The starting design is a nanobody against a bacterial MaoC domain protein dehydratase.

Target sequence: MVGKVEVVVNEENKKVCRITSHRRTLSETDIVNFVNLVGLHEPPFIDMEFVQQTLPGLHNKRFAPAPLLISLGMGLIATRIMDVINTLAQEENLGAFHGMVGLEAVVKYPAFPGDTLQVEVEAYVDRVTSKGKYLVNLKHVVKNQDGIPVTIFTEKVMFEPKED

Starting nanobody: QVQLQESGGGLVQAGGSLRLSCAASGSIFNIFMMGWYRQAPGKEREFVATIFGVGVIEYADSVKGRFTISRDNAKNTVYLQMNSLKPEDTAVYYCAVLKFGRAALFAFKGYWGQGTQVTVSS

The predicted pose of the binder on its target:
């Protein structure tokens, strides 16, 4: 559905709200700017002879730090993430949104300059806490042009139940 | 620290086969990629094959269809089945490992084996 959040049932028989972002090509400049912004001046990120000589499997290329991929994944969906959150809150009859309570991430595959990235986001209720609040997961899968996940990260957010 | 031990090299006639093994030991908790490189005399070390944790396998064009990489995750061992060997496959074959470093999710650390000689006679 163009411009709309999909509501589906996943493999675990959970109702999920899902959206796929537009695409964005990663540039070498993106990596260099991030490295300089946050001070990641370690040889893997600033010394291409070090990469060539010591880091197999990276094709002698500058590679994206995982924090950059998490940030780009958030940015790719930034204008639509509230549509996903609001749709889930409606579908699950959730009360007030109380914000993020956690972030988990795993790295799956390297990303290089010239890779075109896209994020798929699934939002779903993970569980109800002992205090009756809803813990919601916003699972992001950042994929490259070949459909290979490069980074997966989940924002954990909290909702109140609806009250009468 | 990761230690890598290659085995299975040797002398073989052209058209023959060899199977290389590389066992990883030590701090092997978070291995991201295992693979093989080779270096012939007077040449730079070149990529042969890699296998990533997500199951992605890559081969150099010169070995596609002849070589097969596989991994035994329980033993942290990578294998290279080399079939239809040619004299130009003669090289020292190095096992290679990429893992995450201790301090950061975004820093990789690379490890290399001592190498095993493969010689293909015509």
């Amino acid at each position: 559905m163009v411009g709309k959040v999909e509501v589906v049932v996943n493999e675990e028989n959970k109702k999920v709200c899902r959206i796929t972002s537009h695409r964005r090509t990663l540039s070498e400049t993106d990596i260099v700017n991030f490295v300089n912004l946050v001070g990641l001046h370690e040889p893997p990120f600033i010394d291409m002879e070090f990469v060539q000589q010591t880091l197999p499997g990276l094709h002698n290329k500058r590679f994206a730090p995982a924090p950059l991929l998490i940030s780009l994944g958030m940015g790719l969906i930034a204008t639509r993430i509230m549509d996903v959150i609001n749709t889930l809150a409606q579908e699950e009859n959730l009360g007030a949104f109380h914000g993020m309570v956690g972030l988990e991430a795993v790295v799956k595959y390297p990303a290089f300059p010239g890779d075109t990235l896209q994020v798929e986001v699934e939002a779903y209720v993970d569980r109800v806490t002992s205090k009756g609040k809803y813990l919601v997961n916003l699972k992001h899968v950042v994929k490259n042009q070949d459909g290979i996940p490069v980074t997966i990260f989940t924002e954990k957010v909290m909702f109140e139940p609806k009250e009468d | 620290q990761v230690q890598l031990q290659e085995s299975g090299g040797g002398l073989v006639q052209a058209g023959g086969s060899l199977r290389l093994s590389c066992a990883a030991s030590g701090s092997i908790f978070n291995i991201f990629m295992m693979g093989w490189y080779r270096q012939a005399p007077g040449k730079e070390r070149e990529f042969v094959a890699t296998i990533f944790g997500v199951g992605v396998i890559e081969y150099a064009d010169s070995v596609k269809g002849r070589f097969t990489i596989s991994r035994d995750n329980a033993k942290n061992t990578v294998y290279l089945q080399m079939n239809s060997l040619k004299p130009e496959d003669t090289a020292v074959y190095y096992c290679a490992v990429l893992k995450f470093g201790r301090a950061a999710l975004f820093a990789f650390k690379g490890y290399w084996g001592q190498g095993t000689q493969v010689t293909v006679s015509s």

Residues are numbered sequentially along each chain, not by an antibody scheme. The nanobody surrounds the target's L55–H59 loop with M33, framework Y37 and W112, and CDR3's A96, L98 and F108. Its F32, F100 and CDR2 cover a second target patch, V107–P110.

Structures and changes in binding are all computed here, and none is measured. Each candidate makes substitutions in the nanobody and is compared with the baseline, the best design so far.

## Candidate 1

What do V54I and G110I do?

Prediction: They are expected to hurt badly. In the baseline, CDR2's V54 rests on target K108 and Y109, while CDR3's G110 grazes target T54–P56. Added bulk could crowd either site, but no reliable pose emerges to show which.

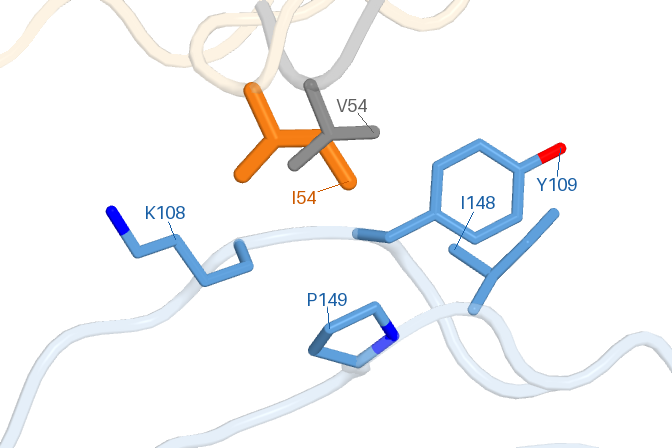
V54I near target K108 and Y109, with the old side chain gray, the new one orange and target residues blue. The close-ups each come from a single predicted structure, whose polar contacts are dashed; only those that persist from model to model count as bonds in the text.

## Candidate 2

How about V54F with E58M?

Prediction: The pair is predicted to impair binding severely. Methionine cannot replace E58's hydrogen bonds to target H59 and Y109, and phenylalanine may be too large for valine's place. With no trustworthy pose, both explanations are tentative.

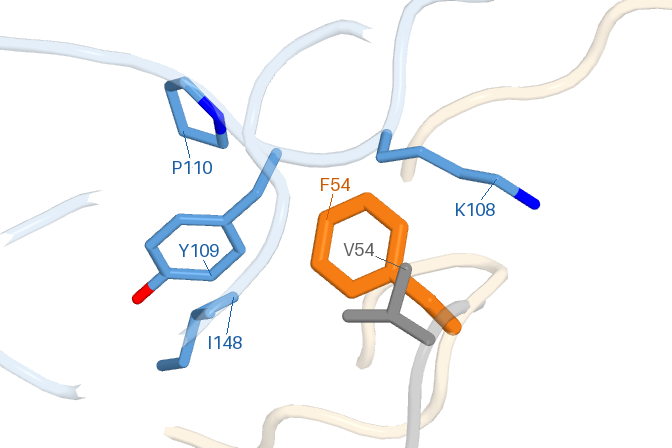
V54F near target K108, Y109, P110 and I148.

## Candidate 3

What happens with A96G and L105I in CDR3?

Prediction: The predicted effect is strongly negative, and the pose is uncertain. Glycine removes the methyl group that meets target P56. L105 has no lasting target contact, so any effect there may be indirect.

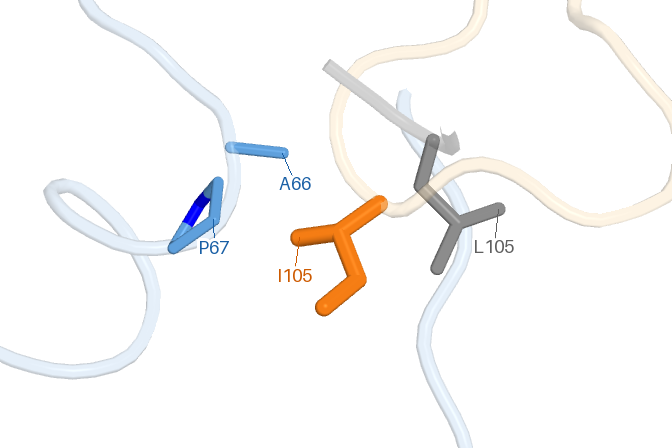
L105I with target A66 and P67.

## Candidate 4

What about F52R and F100L?

Prediction: They are expected to reduce affinity sharply, with no dependable pose. F52 lies against target G57, Y109 and P110, and F100 against target V107. Both rings disappear, and arginine's charge probably suits that largely nonpolar surface poorly.

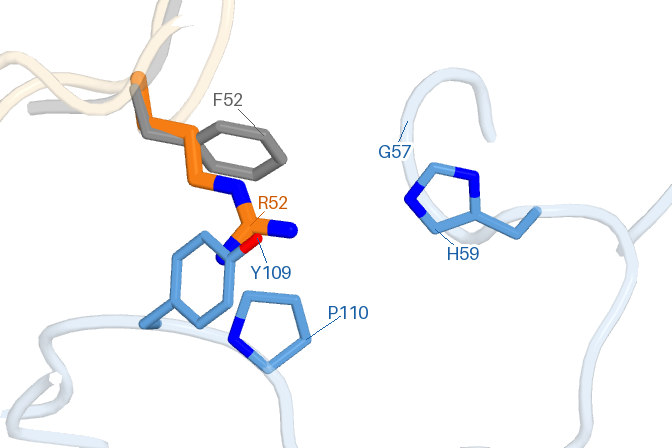
F52R, laid onto the earlier pose, with target G57, H59, Y109 and P110.

## Candidate 5

How do F52W and F108V fare?

Prediction: They are predicted to improve binding, and become the baseline. Tryptophan covers the same target residues as F52 with a broader ring. The nanobody's V108 keeps target F63 and trades target L58 for L55.

Elsewhere, V54 reaches target I148 and W112 hydrogen-bonds to target T54's backbone, while E58 loses its bond to target Y109. Either substitution could be responsible for the gain.

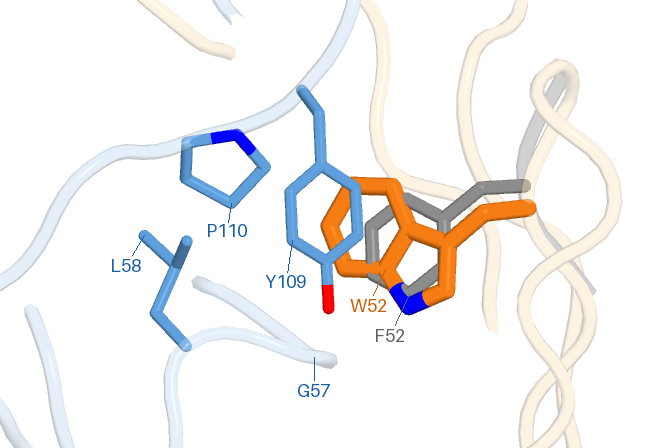
F52W with target G57, L58, Y109 and P110.

## Candidate 6

What follows from V54Q and K109Y?

Prediction: Binding is expected to stay about the same, so the baseline stands. Glutamine exchanges valine's packing for hydrogen bonds to the backbone of target K108 and P149, perhaps an even trade. The nanobody's residue 109 only brushes target L55, before and after.

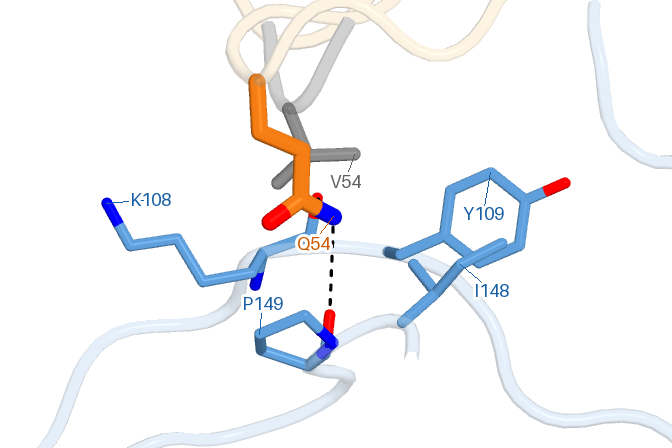
V54Q with target K108, Y109, I148 and P149.

## Candidate 7

And L98I with V108H?

Prediction: Together they are expected to hurt substantially. I98 keeps target L55 and L58 but loses P56, and the more polar H108 keeps target F63 but loses L55. Framework R45 and W112 also lose hydrogen bonds to the target backbone, suggesting a looser hold on this loop.

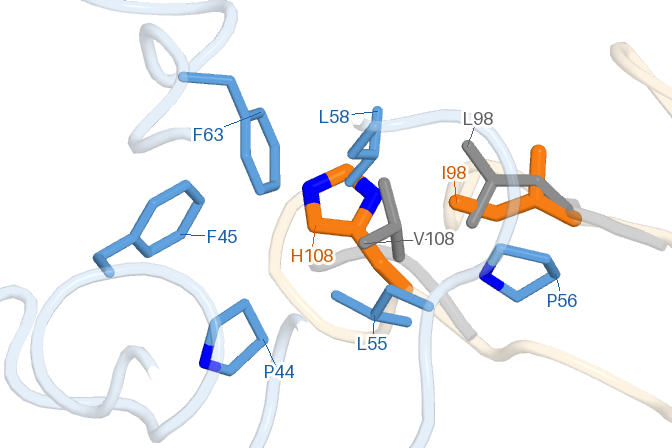
L98I and V108H with target L55, P56, L58 and F63.

## Candidate 8

What do E58D and F106R change?

Prediction: The predicted effect is roughly neutral, and neither is kept. The shorter aspartate gives up the hydrogen bond to target H59. CDR3's residue 106 swaps packing on target L40, F45 and P67 for a salt bridge to target E42, which may offset the losses.

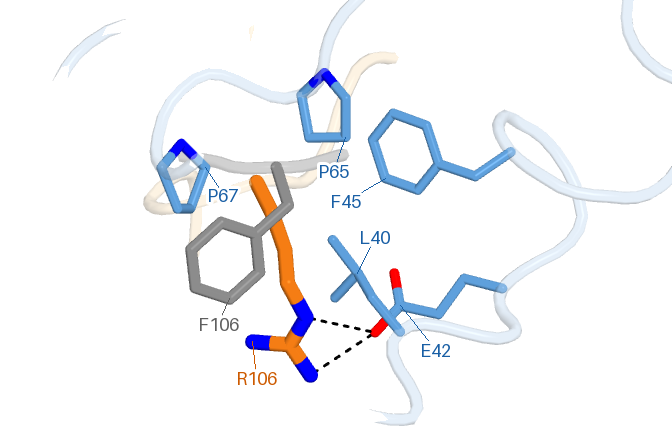
F106R with target L40, E42, F45 and P67.

## Candidate 9

What comes of W52Y and G110D?

Prediction: A large drop in affinity is expected, with no credible pose. Tyrosine offers target G57, Y109 and P110 a smaller ring, and aspartate brings bulk and charge next to target T54–P56. Their effects cannot be separated.

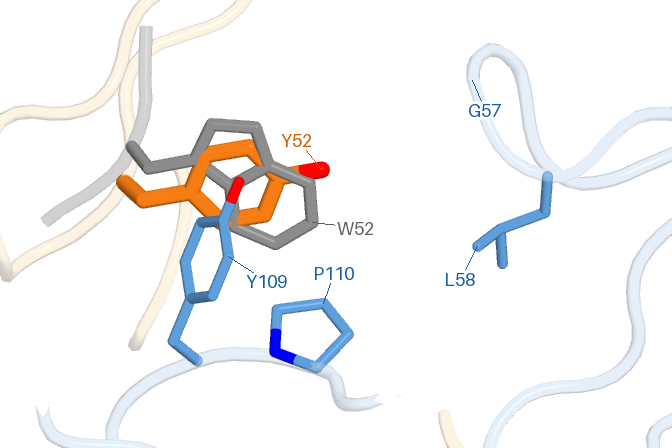
W52Y with target G57, L58, Y109 and P110.

## Candidate 10

How does F106T combine with G110R?

Prediction: This is predicted to impair binding heavily. Threonine loses F106's nonpolar packing, and arginine finds no steady partner. The nanobody shifts, pulling M33 off target P56 and breaking Y37's hydrogen bond to target G57's backbone. The loop may have no room for arginine.

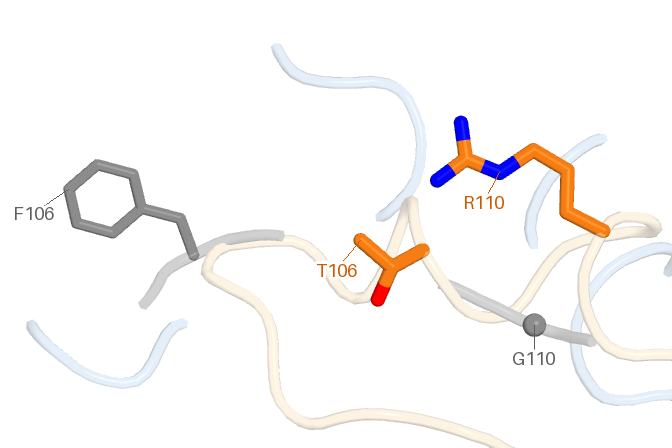
F106T and G110R, with the old nanobody laid onto the new pose and no target residue close enough to draw.

## Candidate 11

What about E58F and F100R?

Prediction: The predicted effect is very negative. F58 cannot hydrogen-bond to target H59, and R100 replaces packing on target V107 with a bond to its backbone. Candidate 8 tolerates losing the H59 bond, so suspicion falls on the missing ring at 100 or the new bulk at 58.

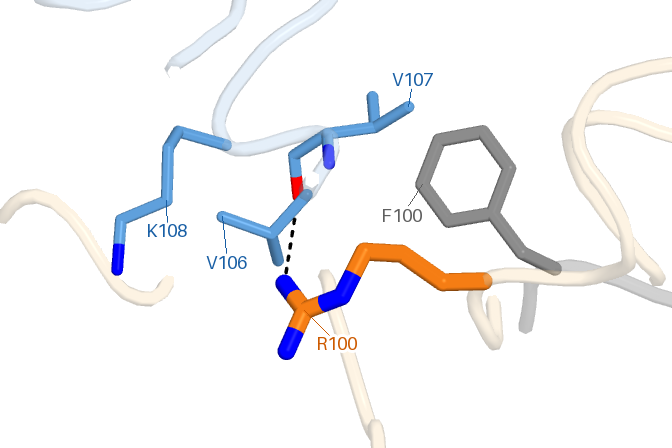
F100R with target V106, V107 and K108.

## Candidate 12

What do F32L and L105N do?

Prediction: They are expected to help, and both join the baseline. In CDR1, leucine sits on target V107 just as phenylalanine does. The nanobody's residue 105 has no steady target contact in either form, so the contacts leave the gain unexplained.

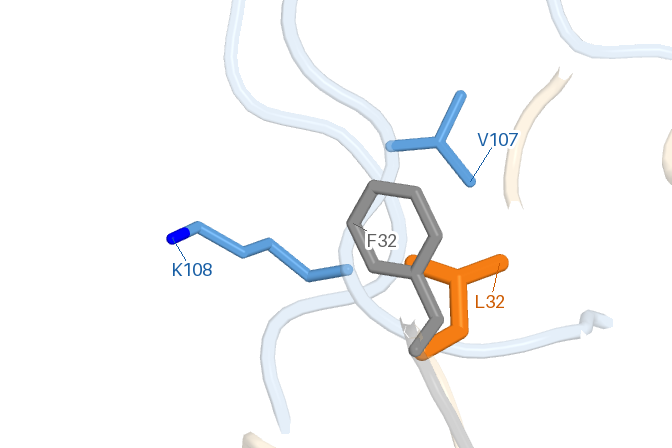
F32L with target V107 and K108.

## Candidate 13

How does F100R fare alongside F106I?

Prediction: Binding is predicted to suffer greatly. R100 again bonds to target V107's backbone, now close to the like charge of target K108, a likely repulsion. Residue 106 moves from target P67 to F63 and V107 as the nanobody shifts, and M33 and Y37 lose their contacts with target P56 and G57, respectively.

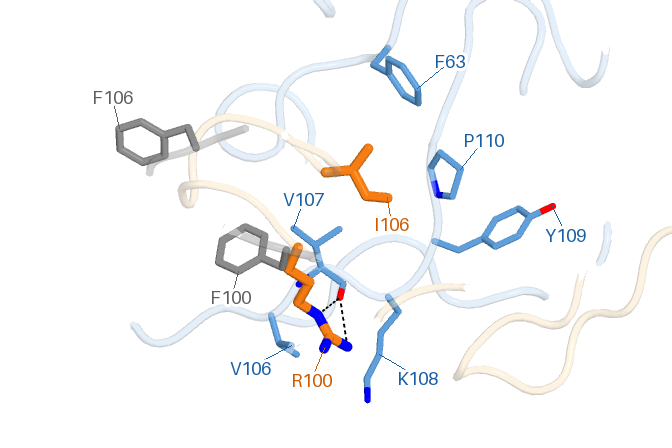
F106I and F100R with target F63, V107 and K108, the old nanobody laid onto the new pose.

## Candidate 14

What happens with K109I and G110D?

Prediction: They are expected to reduce affinity markedly. I109 settles on target L55, but D110 makes no lasting contact. The pose moves, and Y37 and R45 lose their hydrogen bonds to the target backbone. As in every replacement of G110 so far, crowding is a plausible cause.

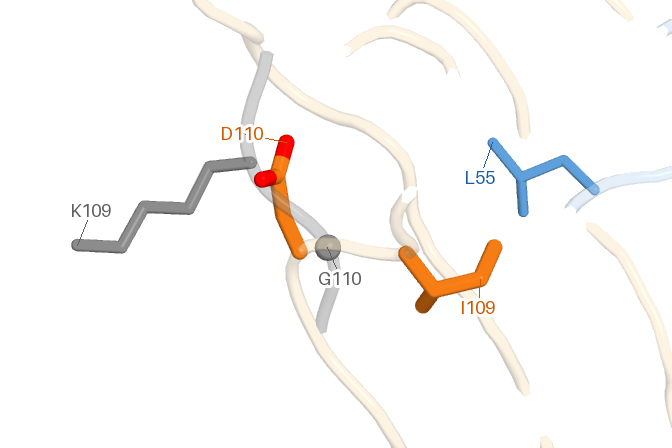
K109I and G110D with target L55, the old nanobody laid onto the new pose.

## Candidate 15

What about L32V with F100Y?

Prediction: The pair is expected to enhance affinity and is carried forward. Residue 32 switches from target V107 to K108, while tyrosine preserves a ring on target V107. F106 gains target I70 and A105, and the nanobody's V108 gains target P44, although L98 leaves target P56. The benefit may come from this CDR3 repacking.

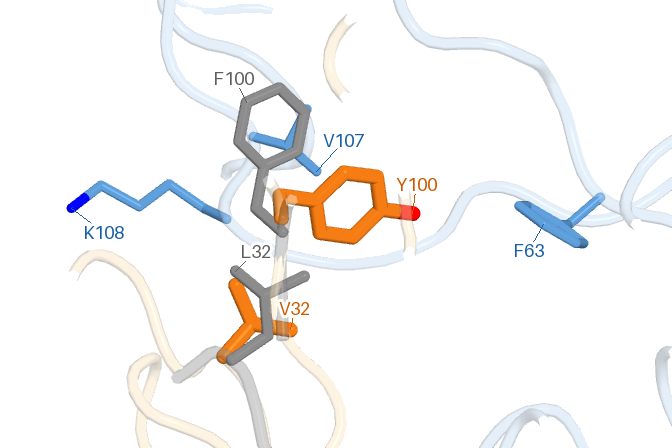
L32V and F100Y with target F63, V107 and K108.

## Candidate 16

How do A96I and K109I fare?

Prediction: They are predicted to impair binding considerably. Alanine fits against target P56, whereas isoleucine only skims target T54 and L55, and I109 loses touch with the target. The pose shifts and M33 leaves target P56, suggesting that position 96 has little room.

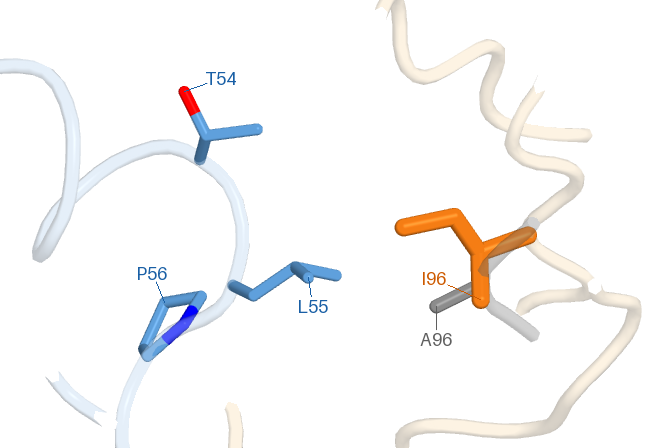
A96I with target T54, L55 and P56.

## Candidate 17

What do F106L and G110V do?

Prediction: The predicted effect is strongly negative. Leucine loses the ring's packing on target A66, I70 and A105. V110 does meet target T54, but the nanobody moves, costing M33's packing on target P56 and Y37's bond to target G57. Valine may wedge the surfaces apart.

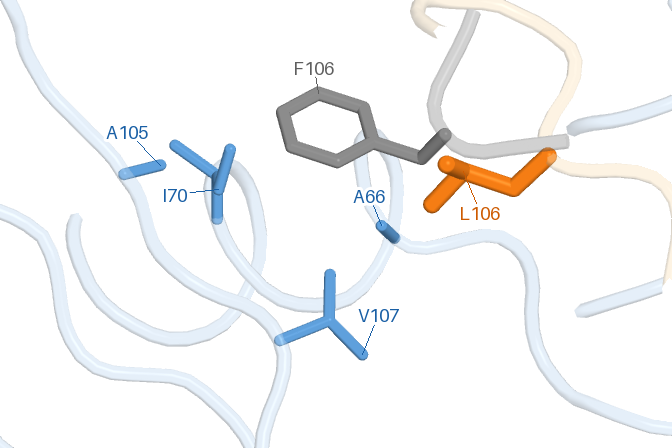
F106L with target A66, I70, A105 and V107.

## What the target wants

The best design is candidate 15, which carries F32V, F52W, F100Y, L105N and F108V. It has a confidently modelled interface and is predicted to bind far better than the start.

Final nanobody: QVQLQESGGGLVQAGGSLRLSCAASGSIFNIVMMGWYRQAPGKEREFVATIWGVGVIEYADSVKGRFTISRDNAKNTVYLQMNSLKPEDTAVYYCAVLKYGRAANFAVKGYWGQGTQVTVSS

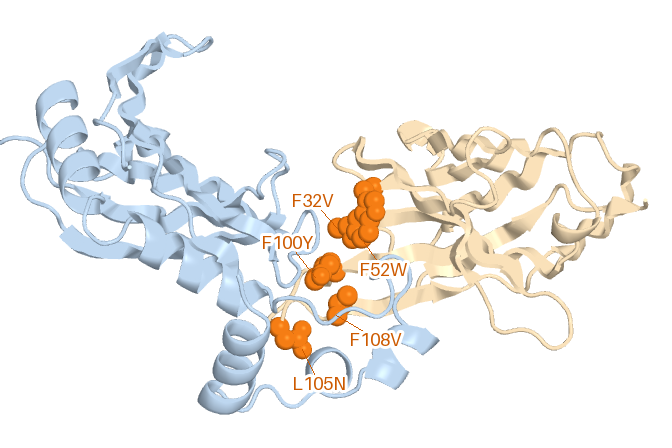
The final complex, target pale blue and nanobody pale orange, with side chains that differ from the start as orange spheres.

The predictions favor a close fit around the target's L55–H59 loop. The nanobody's M33, A96, L98 and V108 supply nonpolar packing, while Y37, R45 and W112 hydrogen-bond to target backbone in and just before it. Keep alanine at 96 and glycine at 110: every candidate replacing either is predicted to be much worse, though each carries a second substitution.

On the target's V107–P110 patch, the predictions favor tryptophan at nanobody position 52, an aromatic ring at 100 and a compact aliphatic residue at 32. Valine suits position 54, where glutamine also seems tolerated. Position 106 works with phenylalanine on a nonpolar surface, or possibly arginine reaching target E42.

Avoid arginine at 100, near target K108, and extra bulk beside target P56. In these models, a new contact does not make up for dislodging that loop.